Q: The target is an antibiotic biosynthesis monooxygenase from Gammaproteobacteria, possibly one domain of it: MSQILKNLPVGSYAVIFPSISSGVDEEGHEKMLAELYGRVQEIEGFLGLESAPGSPFKLAVAYFDSLESINTWRQNSKHIAAKEKARSTWLEDWQIRICRIEDIYGK

The starting design is a nanobody: QVQLQESGGGLEQPGGSLRLSCATSGVTVRIEFRGWYRQAPGKQRELVATFWKSGIIVYADFVEGRFTISRDNAKNTVYLQMNGLRPEDTAVYYCHAHLAVGDSPLPTNYWGQGTQVTVSS

A model of the two together, with the target as the first chain:
């Protein structure tokens, strides 16, 4: 059940990852995503993740306390991304957008 | 709230075996995955293995088939069978549970207190 994170501070960072699935090798893709989700827990500044599951379009947002934490994640995920051949198999299109949160309101 | 209790650590010889246990109590229905991470002095915490609600299992590359993660849903317990232990496996091993984000303001990540594994050199 997807829900909204409640503990984000103003000034934290959002790493926004829209993607379009190719439909090929969905089992391998799920395993790679599971590895990435497990590895991101290694990052002290990781604050959480929200996602809207779907096919073919998927949207995930990972939250970090700083650009330094994002950079650490980028370096740690580099060897996983060395499987880029597999990423091009799973995704027709994708983008990463790194944003700083300037204000939070709602409920 | 979720509470995690590790056990099973200790001192072993190279090539020996240990079985770590992590009992989970509290509201467990929202757990997406549980797993084991380790941290040696002066190093970052690193993934060892995760067991997902879906059945997917992920191992770190350094495990090299030596460790097996398993679960007993009736006991809400996750295990790590560690065979072929090496001195570089020496670390504090932490149980971890990641919960789906809910309506609650409670954290989505829970960690145990850790259990020490020491492999003599």
């Amino acid at each position: 059940m997807s829900q909204i994170l409640k503990n984000l501070p103003v000034g934290s960072y959002a790493v926004i990852f829209p993607s379009i699935s190719s439909g090929v090798d969905e089992e391998g893709h799920e395993k790679m995503l599971a590895e990435l989700y497990g590895r991101v827990q290694e990052i002290e500044g990781f604050l959480g993740l929200e996602s809207a599951p779907g096919s073919p379009f998927k949207l995930a947002v990972a939250y970090f306390d700083s650009l330094e934490s994002i950079n650490t994640w980028r370096q740690n995920s580099k060897h996983i991304a060395a499987k880029e051949k597999a990423r091009s198999t799973w995704l027709e299109d994708w983008q990463i957008r790194i944003c700083r949160i300037e204000d939070i309101y709602g409920k | 709230q979720v509470q995690l209790q590790e056990s099973g650590g200790g001192l072993e010889q190279p090539g020996g075996s240990l079985r770590l246990s992590c009992a989970t109590s509290g509201v467990t229905v929202r757990i997406e995955f549980r797993g084991w991470y380790r941290q040696a002095p002066g190093k970052q915490r690193e993934l060892v293995a995760t067991f997902w609600k879906s059945g997917i299992i992920v191992y770190a590359d350094f495990v090299e088939g030596r460790f097996t993660i398993s679960r007993d849903n009736a006991k809400n317990t996750v295990y790590l069978q560690m065979n072929g232990l090496r001195p570089e496996d020496t670390a504090v091993y932490y149980c971890h549970a990641h919960l789906a984000v809910g309506d609650s303001p409670l954290p989505t990540n829970y960690w145990g207190q850790g259990t020490q594994v020491t492999v003599s050199s």

How does it sit?

A: Structures and outcomes here are computed, not measured, with each change judged by how a model rates the predicted interface. Numbering is sequential along each chain, not an antibody scheme.

The nanobody lies along a target helix. Its CDR2 residues W52, I56 and V58 cover the stretch from target E30 to Y37. Framework Y37 and L47 hydrogen-bond with target G38 and E42, respectively. In CDR3, H96 rests on target Q41 and V101 on target Q3. This is the initial template, the design being mutated.

Q: What do the binder substitutions P107M and N109D do in CDR3?

A: Predicted affinity increases greatly, and the pose shifts. P107 has no stable contact, whereas M107 pairs its backbone with target S51 and leans on target P53. N109 only grazes target Q41, but D109 lies against target L49 and hydrogen-bonds to its backbone. Replacing proline frees a backbone NH, which may help CDR3 join this target strand, though neither substitution is tested alone. Binder F33, S54 and H98 also gain contacts. This mutant becomes the template.

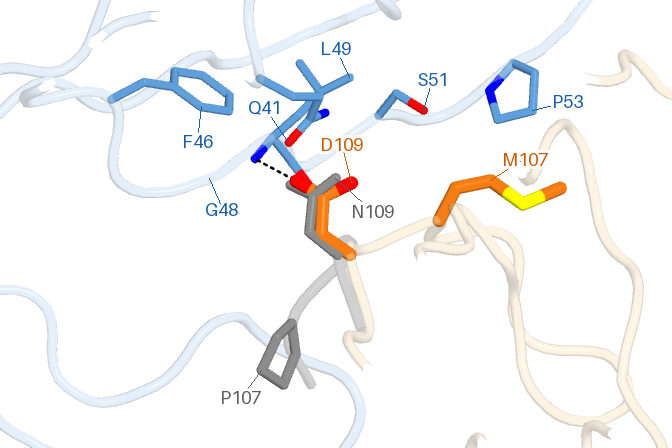
N109D and P107M near target L49, S51 and P53, with the old binder overlaid on the new pose; old side chains are gray, new ones orange and target residues blue. In every panel, a dashed line is a polar contact in that particular model; only those that persist from model to model count as bonds in the text.

Q: What about W52Y, H96S and L106Q?

A: This is a much poorer predicted binder, with no reliable pose. In the template, W52 covers target L33, A34 and Y37, H96 meets target Q41, and L106 meets target I4. Smaller or more polar side chains plausibly weaken that packing.

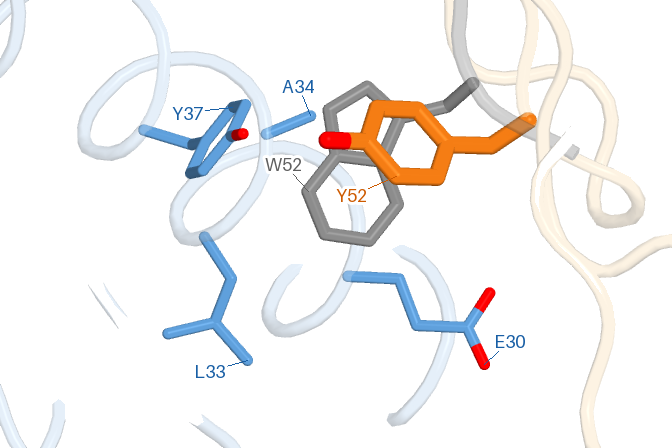
W52Y beside target L33, A34 and Y37.

Q: And S104G with T108I?

A: Predicted affinity decreases sharply, and the model cannot place the mutant confidently. Both original residues hydrogen-bond to target Q3, and T108 also touches target I4 and E50. Both hydroxyls disappear, but glycine's flexibility or isoleucine's bulk could matter instead.

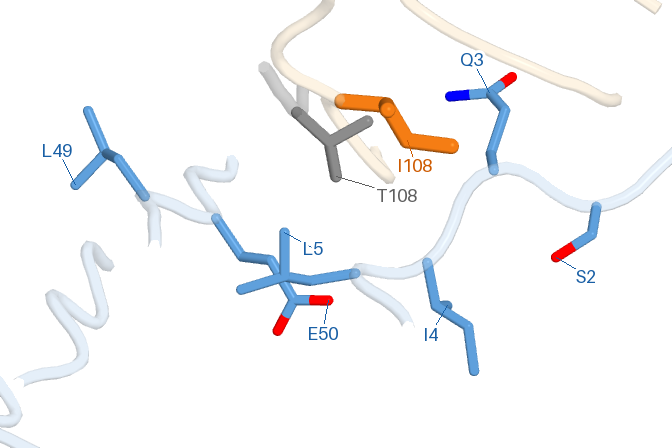
T108I overlaid on the template's pose, near target Q3, I4 and E50.

Q: How do V27F, V58R and P105L fare?

A: They make a far poorer predicted binder, whose placement is uncertain. V58 normally sits on target A34, where a long, charged arginine may fit badly. V27 only brushes target M1, and P105 target S51 to P53, so their contacts explain little.

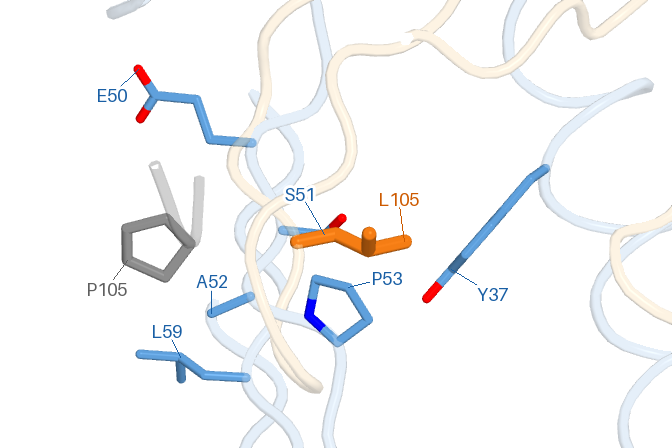
P105L overlaid on the template's pose, near target S51, A52 and P53.

Q: What happens with V58M and Y59Q in CDR2?

A: Predicted affinity is essentially unchanged. The longer methionine trades valine's contact with target A34 for target E35 and R39, apparently an even exchange. Position 59 makes no lasting contact either way. The template stays.

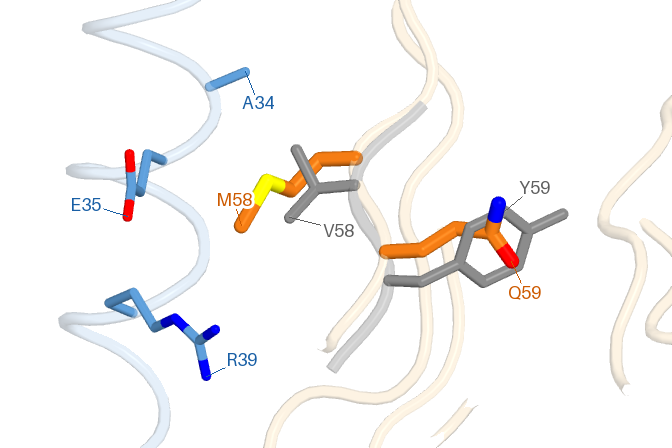
V58M and Y59Q with target A34, E35 and R39.

Q: And M107N with Y110N?

A: Predicted affinity decreases steeply, and no dependable pose emerges. Asparagine could still pair its backbone with target S51, but probably covers target P53 less well than methionine. Y110 only skims target S2 and Q3, leaving its share unclear.

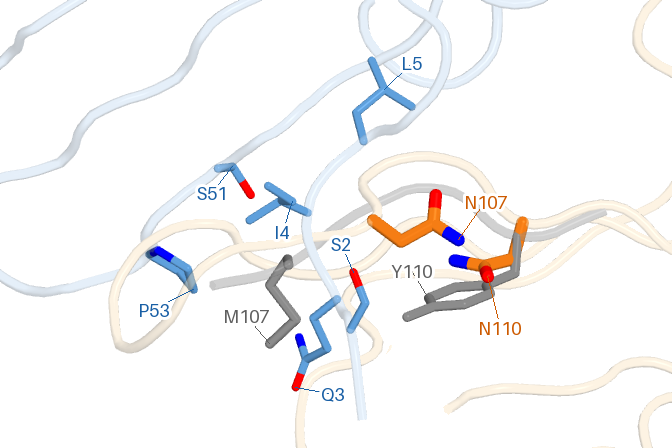
M107N and Y110N overlaid on the template's pose, near target S2, Q3, S51 and P53.

Q: What comes of A100S, P105E and T108V?

A: The mutant is a better predicted binder and becomes the template. Valine resembles threonine in shape but lacks its hydroxyl, so position 108 gives up its bond to the target Q3 backbone and nestles against target I4 and L5. That hydrophobic match may help, though it is not isolated. Position 100 still has no stable contact, and 105 remains marginal. Binder H98 gains target E50, and D109 gains backbone pairing with target L49.

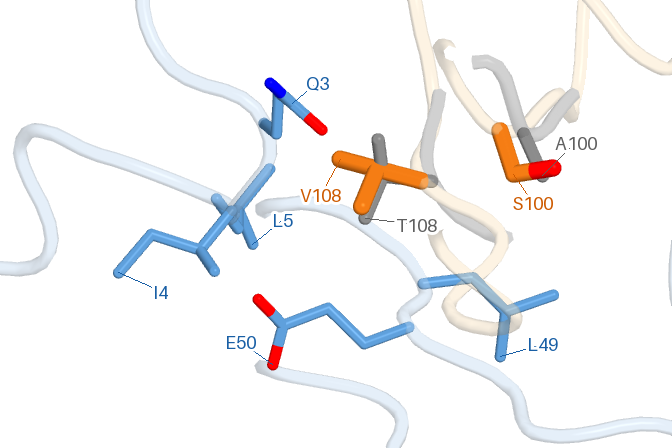
T108V and A100S with target Q3, I4 and L5.

Q: How about I56T, L106D and D109S?

A: A large decrease in predicted affinity follows, without a trustworthy pose. I56 normally lies on target E30 and K31, and L106 on target I4 and E50, where aspartate could be repelled by the glutamate. Serine may be too short to reproduce D109's side-chain bonding around target Q41 and L49.

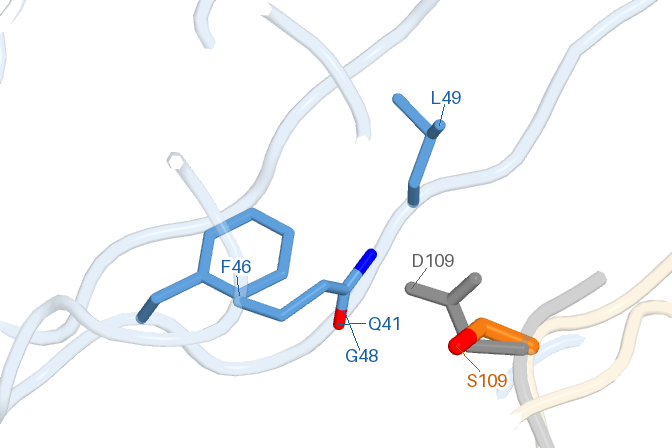
D109S overlaid on the template's pose, near target Q41, G48 and L49.

Q: And V101A with L106F?

A: The mutant is a much poorer predicted binder, and its position is unresolved. Alanine offers less surface to target Q3 than valine, while phenylalanine puts a rigid ring where leucine fits against target I4 and E50. Either could contribute.

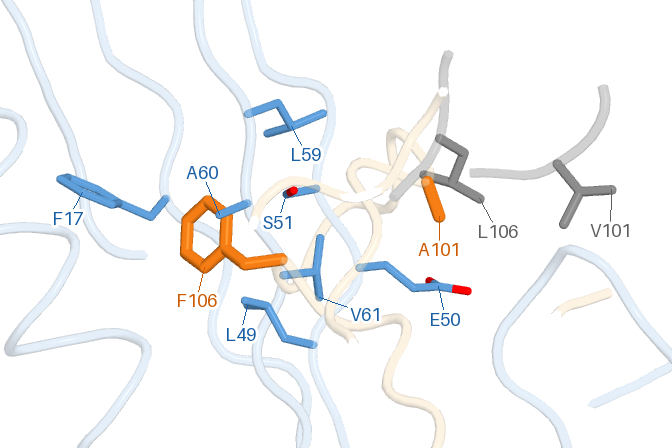
L106F and V101A overlaid on the template's pose, with target L49, E50 and S51.

Q: What do W52Y, H98W and D109M do?

A: Predicted affinity decreases markedly, leaving no convincing pose. Tyrosine again shrinks the ring over the target helix. Tryptophan may be too large where H98 touches target L49 and E50 and bonds to S51. Methionine cannot replace D109's polar side chain.

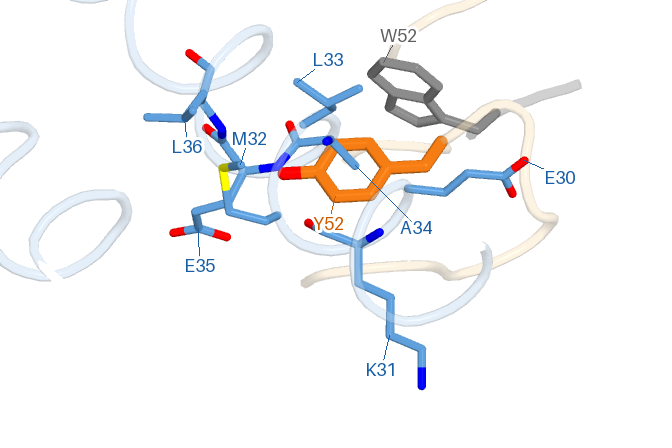
W52Y overlaid on the template's pose, beside target L33 and A34.

Q: What about T28K, E32Y and R34M in CDR1?

A: Predicted affinity increases, and this mutant becomes the template. E32 touches only target P53, while Y32 also reaches target Y37. An aromatic ring plausibly suits those two rings better than a carboxylate does. Positions 28 and 34 have no stable target contact before or after, though indirect effects remain possible. Binder L47 shifts from target R39 to G38.

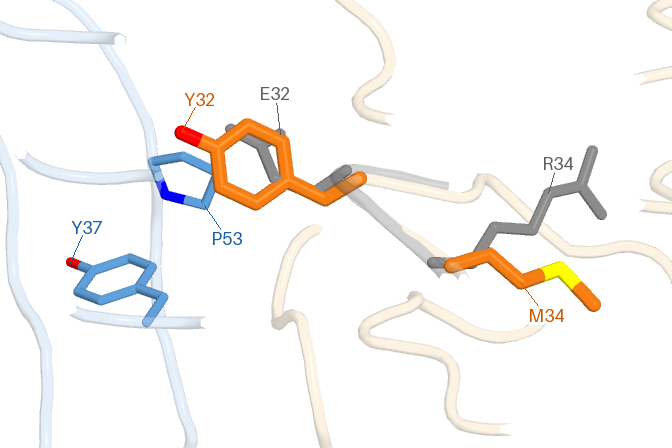
E32Y and R34M with target Y37 and P53.

Q: And V58P, M107G and D109S?

A: Together they give a far poorer predicted binder. G107 and S109 retain backbone pairing with target S51 and L49, but lose the packing on target P53, G48 and L49 and the other hydrogen bonds at 109. Backbone pairing alone thus seems insufficient. P58 settles on target A34, which valine now only grazes, while binder S54 and Y110 lose hydrogen bonds.

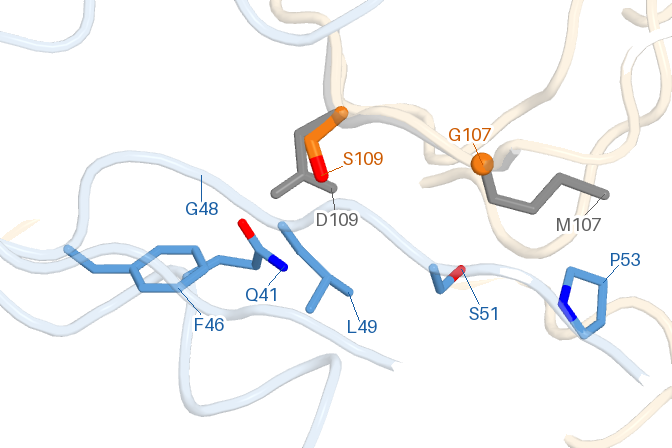
D109S and M107G with target Q41, L49, S51 and P53.

Q: How do L106F, M107L and D109N compare?

A: Predicted affinity decreases, though less drastically. F106 keeps leucine's contacts and adds target S51, and L107 preserves methionine's. N109 keeps most of aspartate's but loses the side-chain bond to the target L49 backbone, and binder H96 loses its bond to target Q41. A carboxylate may accept that backbone bond better than an amide.

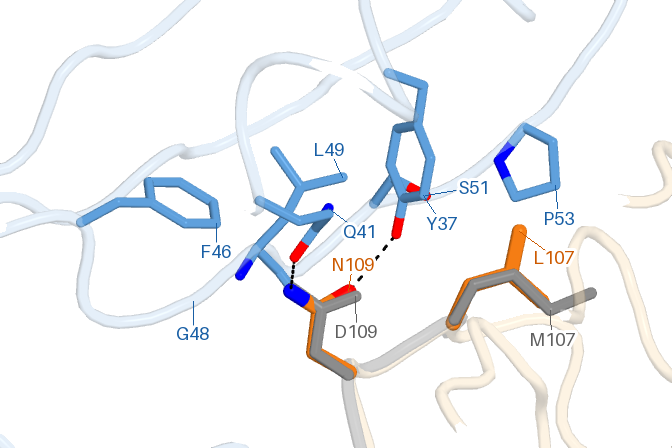
D109N and M107L with target Q41, L49, S51 and P53.

Q: What follows from H98F, S104A and D109Y?

A: Predicted affinity decreases greatly, with no credible pose. Phenylalanine cannot make H98's hydrogen bond to target S51, and tyrosine may crowd D109's site by target G48 and L49. S104 now has only a glancing contact with target Q3.

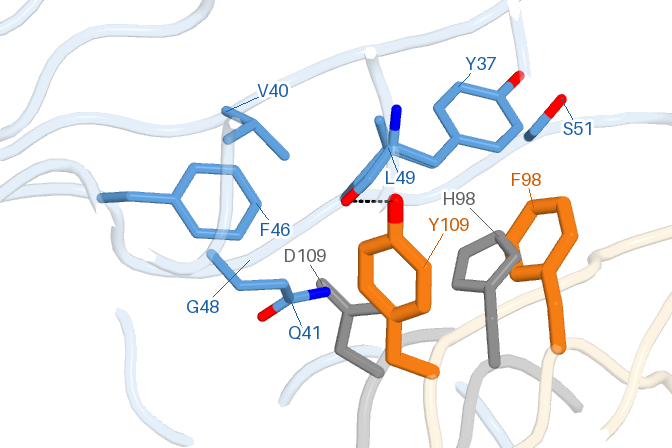
D109Y and H98F with target Q41, G48, L49 and S51.

Q: And the reversions M107P, V108T and D109N?

A: The result is a much poorer predicted binder that the model cannot dock reliably. Proline removes a backbone NH facing target S51, threonine returns a hydroxyl beside target I4 and L5, and asparagine removes the charge by target L49. This supports the importance of the segment as a whole.

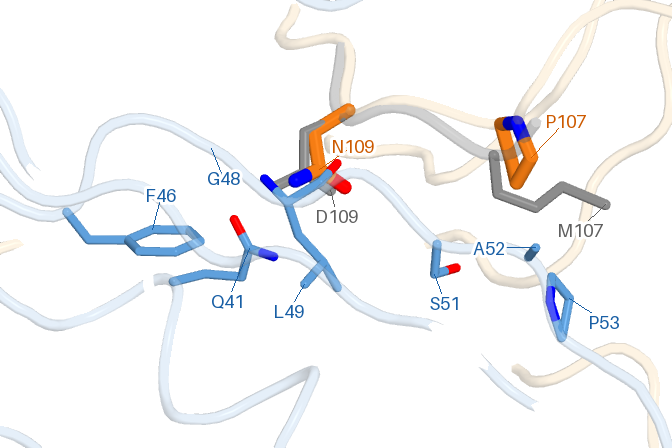
D109N and M107P overlaid on the template's pose, near target L49, S51 and P53.

Q: What about I56S, L106R and Y110R?

A: Predicted affinity decreases heavily, and the pose is uncertain. Serine offers little of I56's packing against target E30 and K31. Arginine might complement target E50, but probably suits target I4 less well than L106 does. Y110's bond to the target S2 backbone is also at stake.

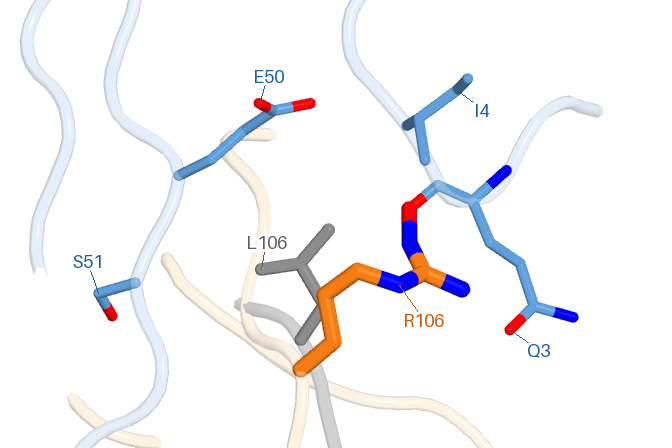
L106R with target I4 and E50.

Q: And K28P, M107K and V108T?

A: This too is a far poorer predicted binder, lacking a settled pose. Lysine brings charge to M107's spot on target P53, and threonine adds polarity where V108 meets target I4, L5 and E50. K28 has no stable contact, but proline could distort CDR1.

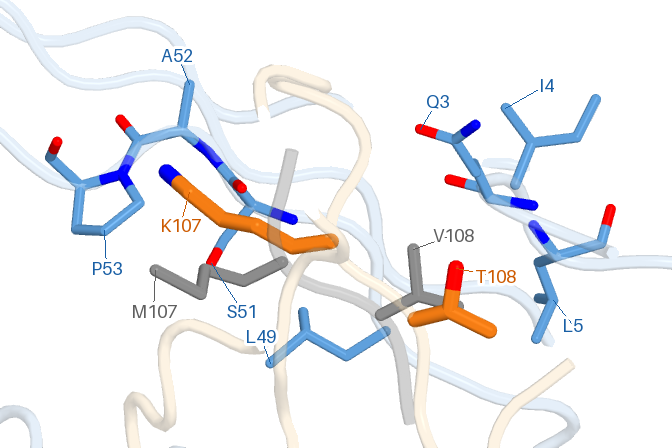
M107K and V108T overlaid on the template's pose, near target I4, L5 and P53.

Q: What do H98L and V108I do?

A: Predicted affinity decreases substantially. L98 keeps target L49 and gains target Y37, but loses target E50 and the hydrogen bond to S51. I108 touches the same residues as valine, which casts suspicion on position 98, although extra bulk at 108 may matter. Binder Y32 also loses target P53, and D109 its bond to target Q41.

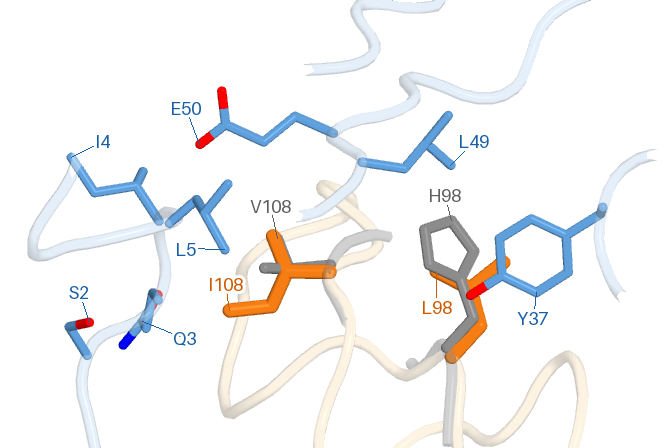
V108I and H98L with target I4, L5, Y37, L49 and E50.

Q: And Y32V, H98L and D109L?

A: They yield a much poorer predicted binder, with no well-defined pose. Valine lacks Y32's reach across target Y37 and P53, and leucines cannot supply the side-chain hydrogen bonds of H98 and D109 along the target strand.

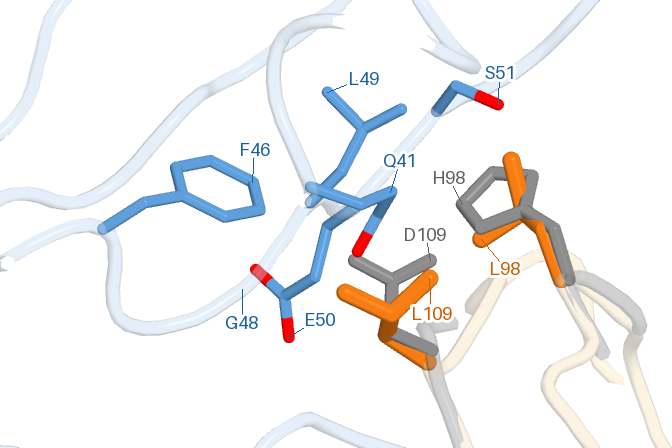
D109L and H98L overlaid on the template's pose, near target Q41, L49 and S51.

Q: Which design is best overall?

A: The template carrying T28K, E32Y, R34M, A100S, P105E, P107M, T108V and N109D. It is a far better predicted binder than the start, with a confidently modelled interface: QVQLQESGGGLEQPGGSLRLSCATSGVKVRIYFMGWYRQAPGKQRELVATFWKSGIIVYADFVEGRFTISRDNAKNTVYLQMNGLRPEDTAVYYCHAHLSVGDSELMVDYWGQGTQVTVSS

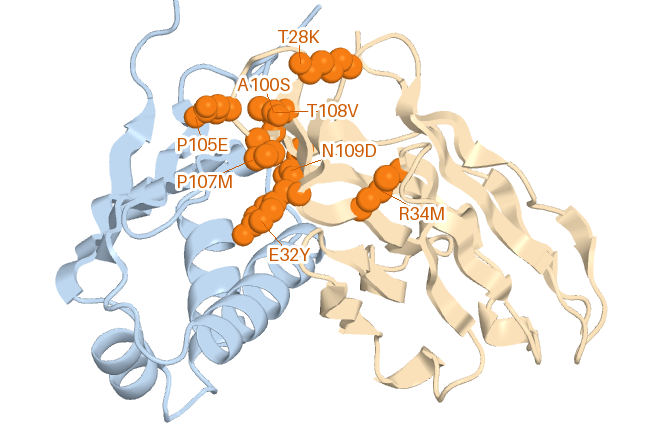
The final complex, with the target pale blue, the binder pale orange and side chains that differ from the start as orange spheres.

Q: What does this target want from a binder?

A: The predictions favor CDR3 pairing its backbone with target L49 and S51, supported by well-fitted side chains. These are leucine at binder 106 and valine at 108 against target I4, methionine at 107 over target P53, and aspartate at 109 and histidine at 98 for hydrogen bonds. They also favor Y32 bridging target Y37 and P53, with W52, I56 and the framework covering the helix. Binder 58 and 59 tolerate some change.

They disfavor proline, glycine or polar residues at 107, charge at 106, nonpolar replacements at 98 or 109, and smaller residues at 52 or 56. Since every mutant combines substitutions, these preferences for individual positions remain inferences.